Designing a minibinder for a DUF2442 protein

The target is the DUF2442 domain-containing protein from Rhizobium tropici.

Target sequence: MDMPRIERVTPTSNMTLAITWKGGAETSANLIGWIATGGELLAPLKSPDVWKTAAVADYGATVEWAGEDLAIDAYHLFQIAEEQRDFNAEDLRKWQEDIGLSNNEAADFLGVTLRTWKNYRAGAPVSHAVKMLLRASLRDPLLMHAHYRPRQNGRPKAA

Starting binder: MEKLLERIIEGGTWAEENRVRVLISKFARKKDISLKEVIEILLNLGANKARDAYEILKKRLKE

Predicted complex (target, then binder):
Amino acid sequence: MDMPRIERVTPTSNMTLAITWKGGAETSANLIGWIATGGELLAPLKSPDVWKTAAVADYGATVEWAGEDLAIDAYHLFQIAEEQRDFNAEDLRKWQEDIGLSNNEAADFLGVTLRTWKNYRAGAPVSHAVKMLLRASLRDPLLMHAHYRPRQNGRPKAA
Amino acid sequence: MEKLLERIIEGGTWAEENRVRVLISKFARKKDISLKEVIEILLNLGANKARDAYEILKKRLKE
């Protein structure tokens, strides 16, 4: 498990960080959810005066803000940024192919109609809930173990 | 895999978990080893609660 390293961080509006990673990749991470779940510990980050103090620390291993215990590690920050990355049509097709689901099985697993699934594959904006479920299924094989229902005659060979 | 990390921080408060995550990354960077290696060291030392991991890492970072 390689630790990502941060080259540069820029605090922006709406509790968002613009992040440049070692190696040049650029992402953003909105930290509203992280701050909210941190409760009183992270409440100072809601102040713009504190938020703007975000800085890379520990040779790229952390982001720290002015104050006590106001820090996030690079690995956690990377995970949040990746979770928030958009899913395009190619990402959906690869997900389906890697798991081996037919279009009907993918729609069933995601709880959407076949038409909705095909629209997603063609580039329609993917709903927030579906993006979350897709990412969760990649992290946790229990989701497929518990929820996948093969179609007896509807499973096409991979194209 | 995050499963190993969850074994370390299971049962901790949100604050305890966050502090341990930060210390794991600081230690990994300081010792120039992977996050997995840090987690394995903690597990080998018997740390399976966030408080234990925190104390071990905090002590080791002073060294």

All structures and outcomes here are computed predictions, and none has been measured.

1. If phenylalanine in place of the binder's Trp14 were the only change, would predicted binding stay the same? No, it is predicted to fall sharply. Trp14, on helix 2, lies against the target's Trp34, Thr37, Gly38, Leu41 and Leu42 and hydrogen-bonds to Thr37. Phenylalanine is smaller and cannot donate that bond, which may matter in this pose. The variant has no reliable placement, and the starting design remains the incumbent.

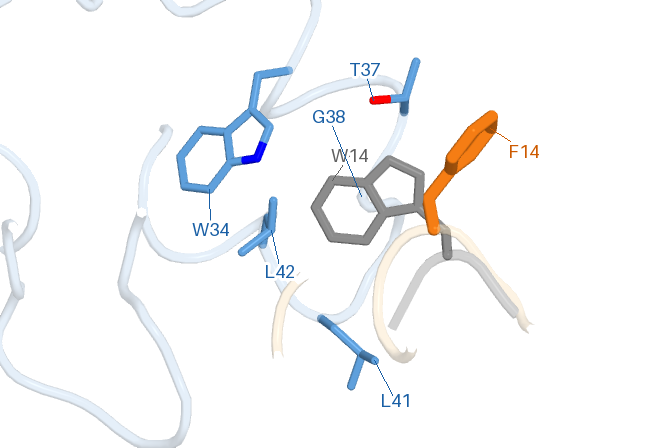
Phenylalanine in place of Trp14 near the target's Trp34, Thr37 and Leu41, with the old side chain gray, the new one orange and target residues blue. In every panel, a dashed line is a polar contact in that particular model; the description keeps to bonds found in a majority of the models.

2. What is the expected effect of arginine in place of Trp14, together with isoleucine in place of Leu35? They are expected to diminish binding greatly, and no convincing complex emerges. Arginine brings charge to a largely nonpolar patch, while isoleucine reshapes a helix 3 side chain that rests on the target's Met3 and Tyr75. Either could be responsible, and both are dropped.

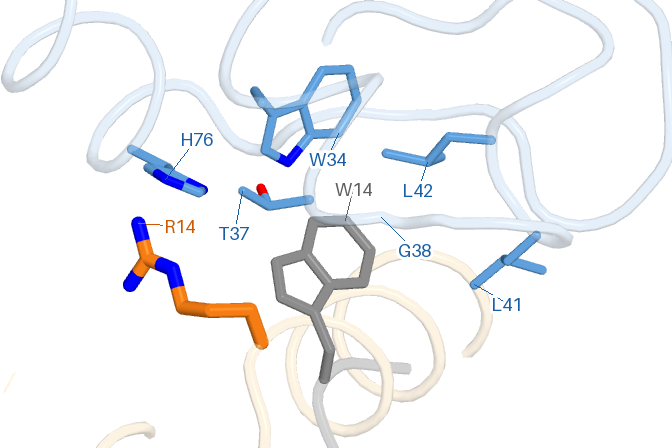
Arginine in place of Trp14, with the target's Trp34, Thr37, Leu41 and Leu42.

3. What is the predicted outcome of valine in place of Ser25, with alanine in place of Ser34? A reduction in predicted binding. Ser25, on helix 2, hydrogen-bonds to the target's Asp73; valine can only pack there, also touching Met3 and Ala61. The binder's loop residue 34 loses the target's Met1. Farther off, Trp14 loses its Thr37 bond and some packing, while the binder's Ala15 and Arg19 settle against the target's Leu41. The lost bonds may outweigh the new packing, and the incumbent stays.

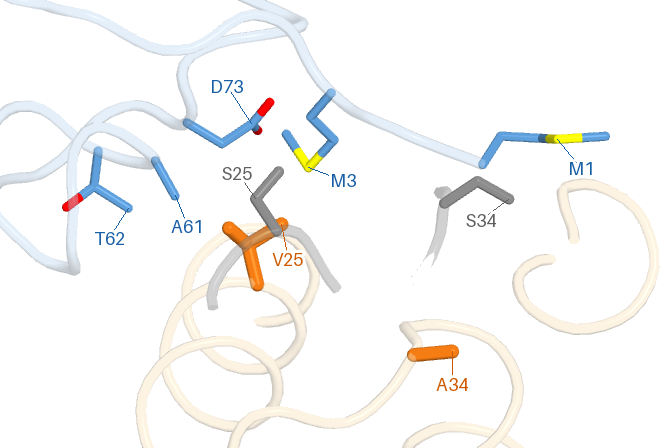
Valine in place of Ser25 and alanine in place of Ser34, with the target's Met1, Met3, Ala61 and Asp73.

4. Suppose the budget covers only predicted improvements: does valine in place of Asn18 qualify? It doesn't; predicted binding drops steeply. Asn18, on helix 2, hydrogen-bonds to the backbone of the target's Ala71, which a valine side chain cannot do. The variant finds no dependable pose, suggesting that the starting arrangement needs this bond. Asparagine stays.

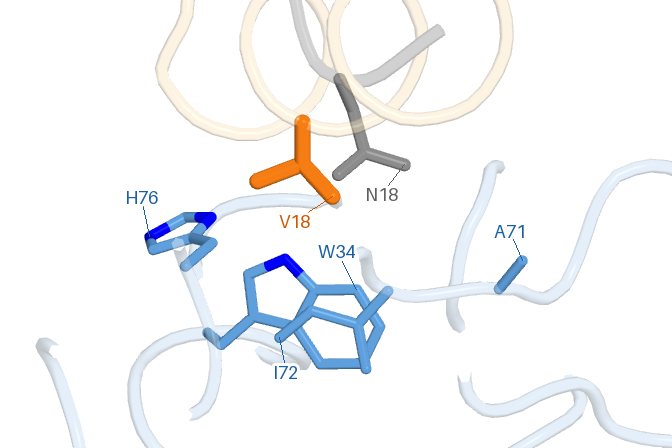
Valine in place of Asn18, with the target's Ala71, Ile72 and His76.

5. True or false: with leucine in place of Glu2 and alanine in place of Val22, predicted binding is weaker than the incumbent's. True, it is predicted to be much weaker. Glu2, on helix 1, hydrogen-bonds to the target's Gln79, and Val22, on helix 2, sits against the target's Ala71 and Ile72. Leucine lacks the polar group and alanine offers less surface, so either swap might explain why the complex becomes uncertain. Neither is kept.

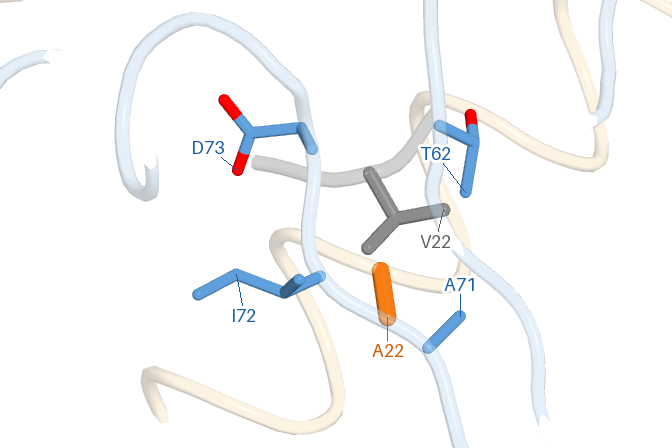
Alanine in place of Val22, with the target's Thr62, Ala71, Ile72 and Asp73.

6. Is the binder predicted to bind better with arginine in place of Glu2 and tyrosine in place of Asn18? No, the prediction is far worse, with no trustworthy pose. One swap reverses the charge facing the target's Gln79; the other puts a bulky ring where a small amide meets the Ala71 backbone. Round 4 makes position 18 a suspect, but the effects cannot be separated. The incumbent holds.

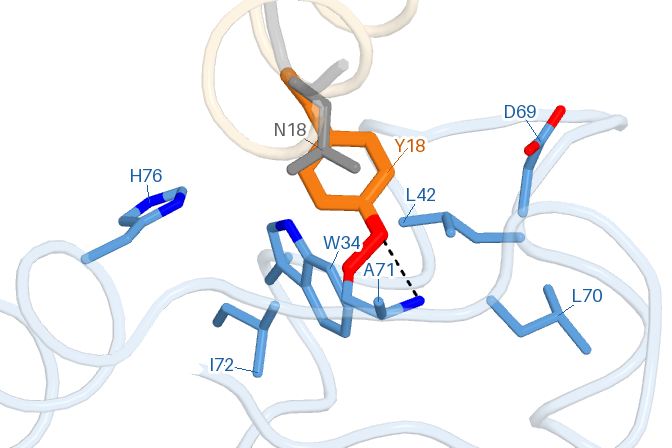
Tyrosine in place of Asn18, with the target's Trp34, Ala71, Ile72 and His76.

7. With glutamine in place of Leu35 as the only difference, would predicted binding be unchanged? No, it is predicted to decrease greatly, and the binder cannot be placed with confidence. Leucine gives the target's Met3 and Tyr75 a greasy partner, and a polar amide probably serves them poorly. It might also disturb the binder's own packing. Leucine stays.

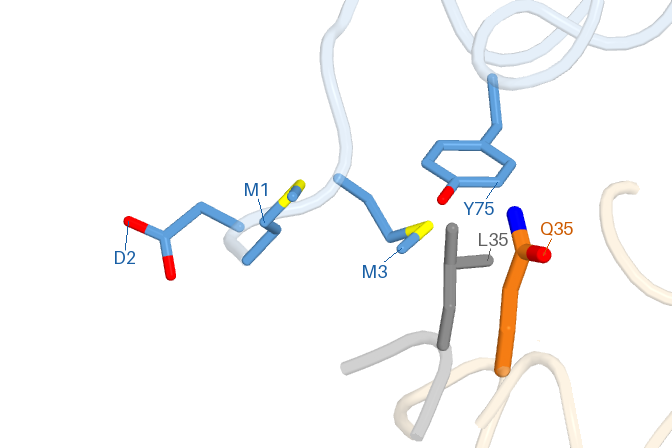
Glutamine in place of Leu35, with the target's Met3 and Tyr75.

8. In brief, what should we expect from histidine in place of Ala15? It is expected to enhance binding. Ala15, on helix 2, only grazes the target's Leu41. Histidine packs against the target's Trp34, Thr37 and Gly38 and hydrogen-bonds to their backbone and to the Thr37 side chain, a plausible use of a ring that can both donate and accept. The pose shifts: Trp14 leaves Thr37 for the target's His76, Gln79 and Ile80, and Glu2 lets go of Gln79. This variant becomes the incumbent.

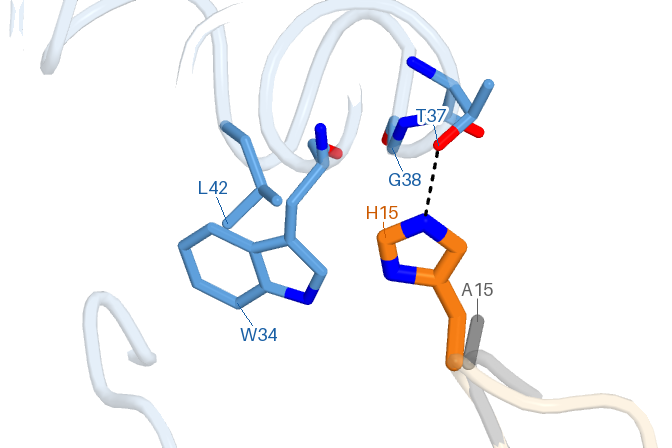
Histidine in place of Ala15 beside the target's Trp34, Thr37 and Gly38, with the earlier binder laid onto the new pose.

9. What outcome is predicted for valine in place of Asn18, together with alanine in place of Ser25? A large improvement in predicted binding. In the shifted pose, Asn18 hydrogen-bonds to the backbone of the target's Ala71 and Asp73 and packs against Ile72 and His76; valine keeps only the packing. Ser25 merely brushes its target neighbors, whereas alanine rests on Asp58. Valine alone fares badly in round 4, so perhaps His15 now anchors the helix and lets nonpolar packing suffice. Neither swap can take sole credit, and both join the incumbent.

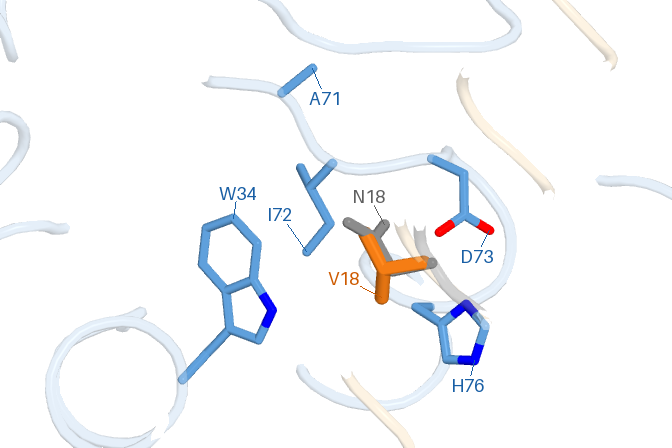
Valine in place of Asn18, with the target's Ala71, Ile72, Asp73 and His76.

10. If only predicted gains earn funding, does methionine in place of Arg21, with histidine in place of Lys26, qualify? It doesn't; predicted binding goes down sharply and the pose becomes unreliable. Both positions lie on helix 2. Arg21 rests on the target's Asp73 and Tyr75, and Lys26 forms salt bridges with its Asp58 and Glu64. Methionine is neutral and histidine mostly so, making lost positive charge on this acidic surface a likely cause, though neither swap is isolated. Both are discarded.

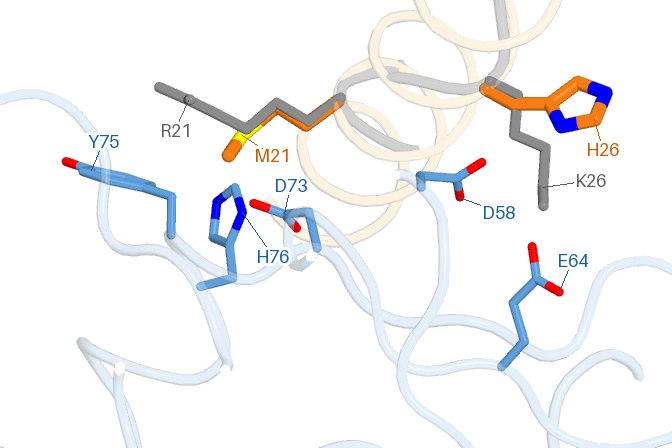
Methionine in place of Arg21 and histidine in place of Lys26 near the target's Asp58, Glu64, Asp73 and Tyr75, with the variant laid onto the earlier design's pose.

11. True or false: serine in place of His15 gives weaker predicted binding than the incumbent. True, it is predicted to bind far less tightly. Histidine's packing and hydrogen bonds at the target's Trp34, Thr37 and Gly38 vanish, serine makes no lasting contact, and Ala25 slips off the target's Asp58. Like alanine, serine appears too short to reach this site, despite its hydroxyl. His15 stays.

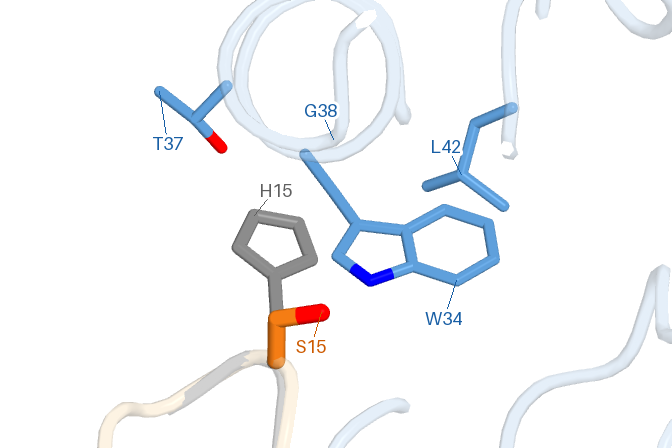
Serine in place of His15, with the target's Trp34, Thr37 and Gly38.

12. Does predicted binding improve with phenylalanine in place of the binder's Met1 and alanine in place of its Lys62? No, it is predicted to be worse. Met1, at the start of the chain, only skims the target's Met3, and phenylalanine finds no stable partner. Position 62, on helix 4, has no steady contact before or after. The contacts do not explain the loss, and the incumbent stands.

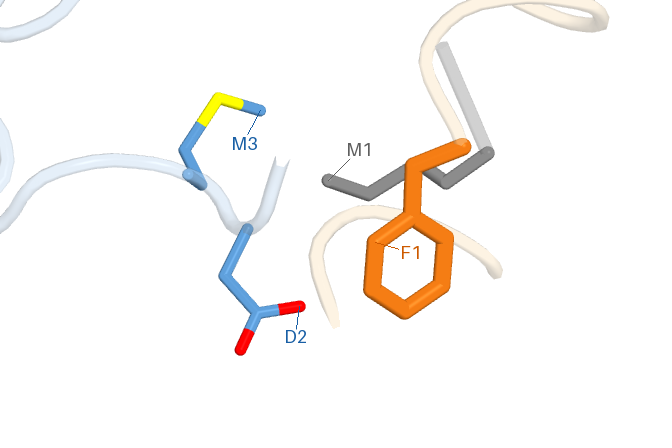
Phenylalanine in place of the binder's Met1, with the target's Asp2 and Met3.

13. If threonine in place of Ser34 were the only difference from the incumbent, would predicted binding remain the same? Yes, it is predicted to stay about level. In the current pose, neither residue at this binder loop position keeps in touch with the target, so an extra methyl group presumably has little to affect. Serine is retained.

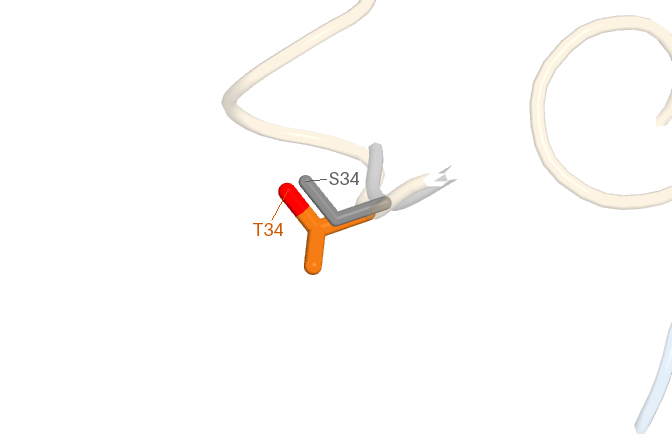
Threonine in place of Ser34, with no target residue near enough to draw.

14. What is the expected effect of tyrosine in place of Val18? It is expected to diminish binding severely. Valine fits against the target's Ile72 and His76; tyrosine instead reaches its Trp34, Leu41 and Leu42 and hydrogen-bonds to the Asp69 backbone. The pose moves. Glu2 regains the target's Gln79, but Trp14 trades His76 and Ile80 for Thr37, and His15 loses its bond to Trp34. The ring seems too large for the incumbent's fit, so valine stays.

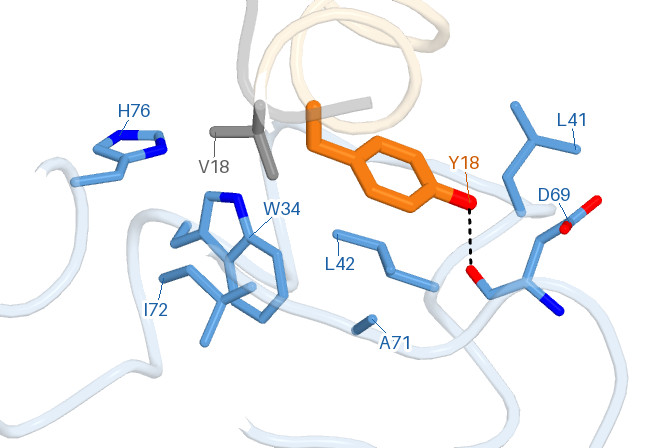
Tyrosine in place of Val18, with the target's Trp34, Leu41, Leu42, Asp69, Ile72 and His76.

15. What is the predicted outcome of phenylalanine in place of Trp14 on the present incumbent? No meaningful shift in predicted binding. Phenylalanine keeps the packing against the target's Trp34, His76 and Ile80, losing only Gln79. Unlike in round 1, tryptophan has no hydrogen bond to Thr37 to give up, which may be why a plain aromatic ring now suffices. The incumbent keeps Trp14.

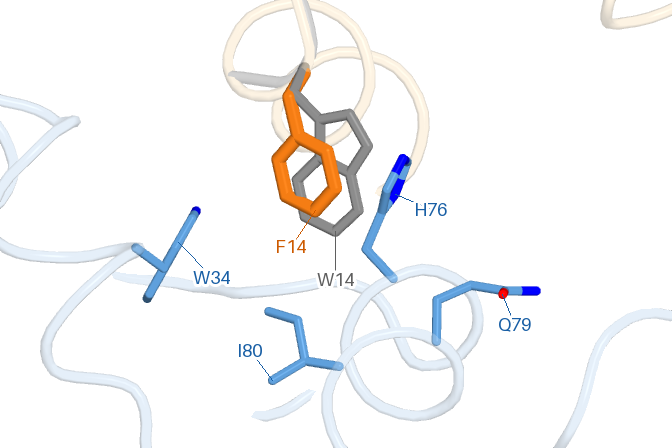
Phenylalanine in place of Trp14, with the target's Trp34, His76, Gln79 and Ile80.

16. On a budget reserved for predicted improvements, does tryptophan in place of Arg29 qualify? It doesn't; predicted binding goes down. Both side chains at this helix 2 position lie against the target's Asp58 and Tyr59, but only arginine forms a salt bridge with Asp58. That charge pairing probably makes the difference, and arginine stays.

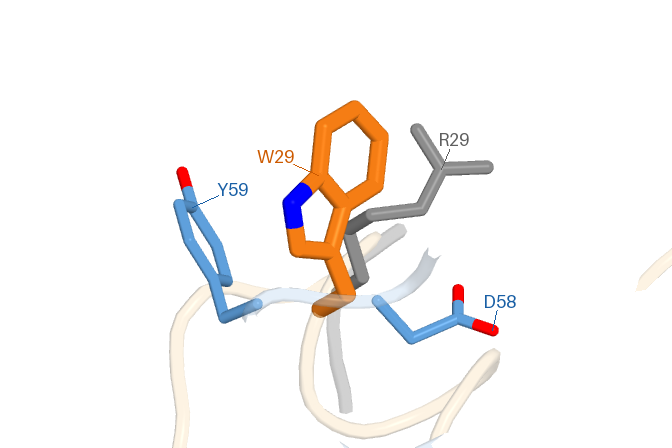
Tryptophan in place of Arg29, with the target's Asp58 and Tyr59.

The best design overall comes from round 9 and carries His15, Val18 and Ala25. Its modelled interface is confident, and it is predicted to bind far better than the starting design.

Final binder: MEKLLERIIEGGTWHEEVRVRVLIAKFARKKDISLKEVIEILLNLGANKARDAYEILKKRLKE

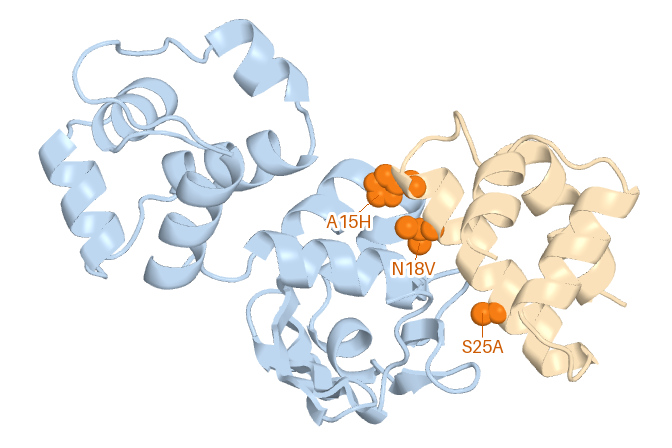
The whole final complex, with the target pale blue, the binder pale orange and side chains that differ from the start as orange spheres.

The predictions favor an interface carried by the binder's helix 2. They favor histidine at position 15, reaching the target's Trp34, Thr37 and Gly38 with both packing and hydrogen bonds. In that pose, position 14 takes either tryptophan or phenylalanine against the target's Trp34, His76 and Ile80. Compact nonpolar residues suit the middle of the helix: valine at 18 against the target's Ile72 and His76, valine at 22 against Ala71 and Ile72, and alanine at 25 against Asp58. Positive side chains at 21, 26 and 29 complement the target's Asp73, Glu64 and Asp58. The evidence for 21, 22, 25 and 26 comes only from paired swaps, and the salt bridge from the binder's Lys58 to the target's Asp69 is untested.

The predictions argue against short side chains at 15, a bulky ring at 18, removing the positive charges and, at least in the starting pose, glutamine at 35. They also favor judging each swap in its current setting, since one that is costly in one pose can be tolerated in another.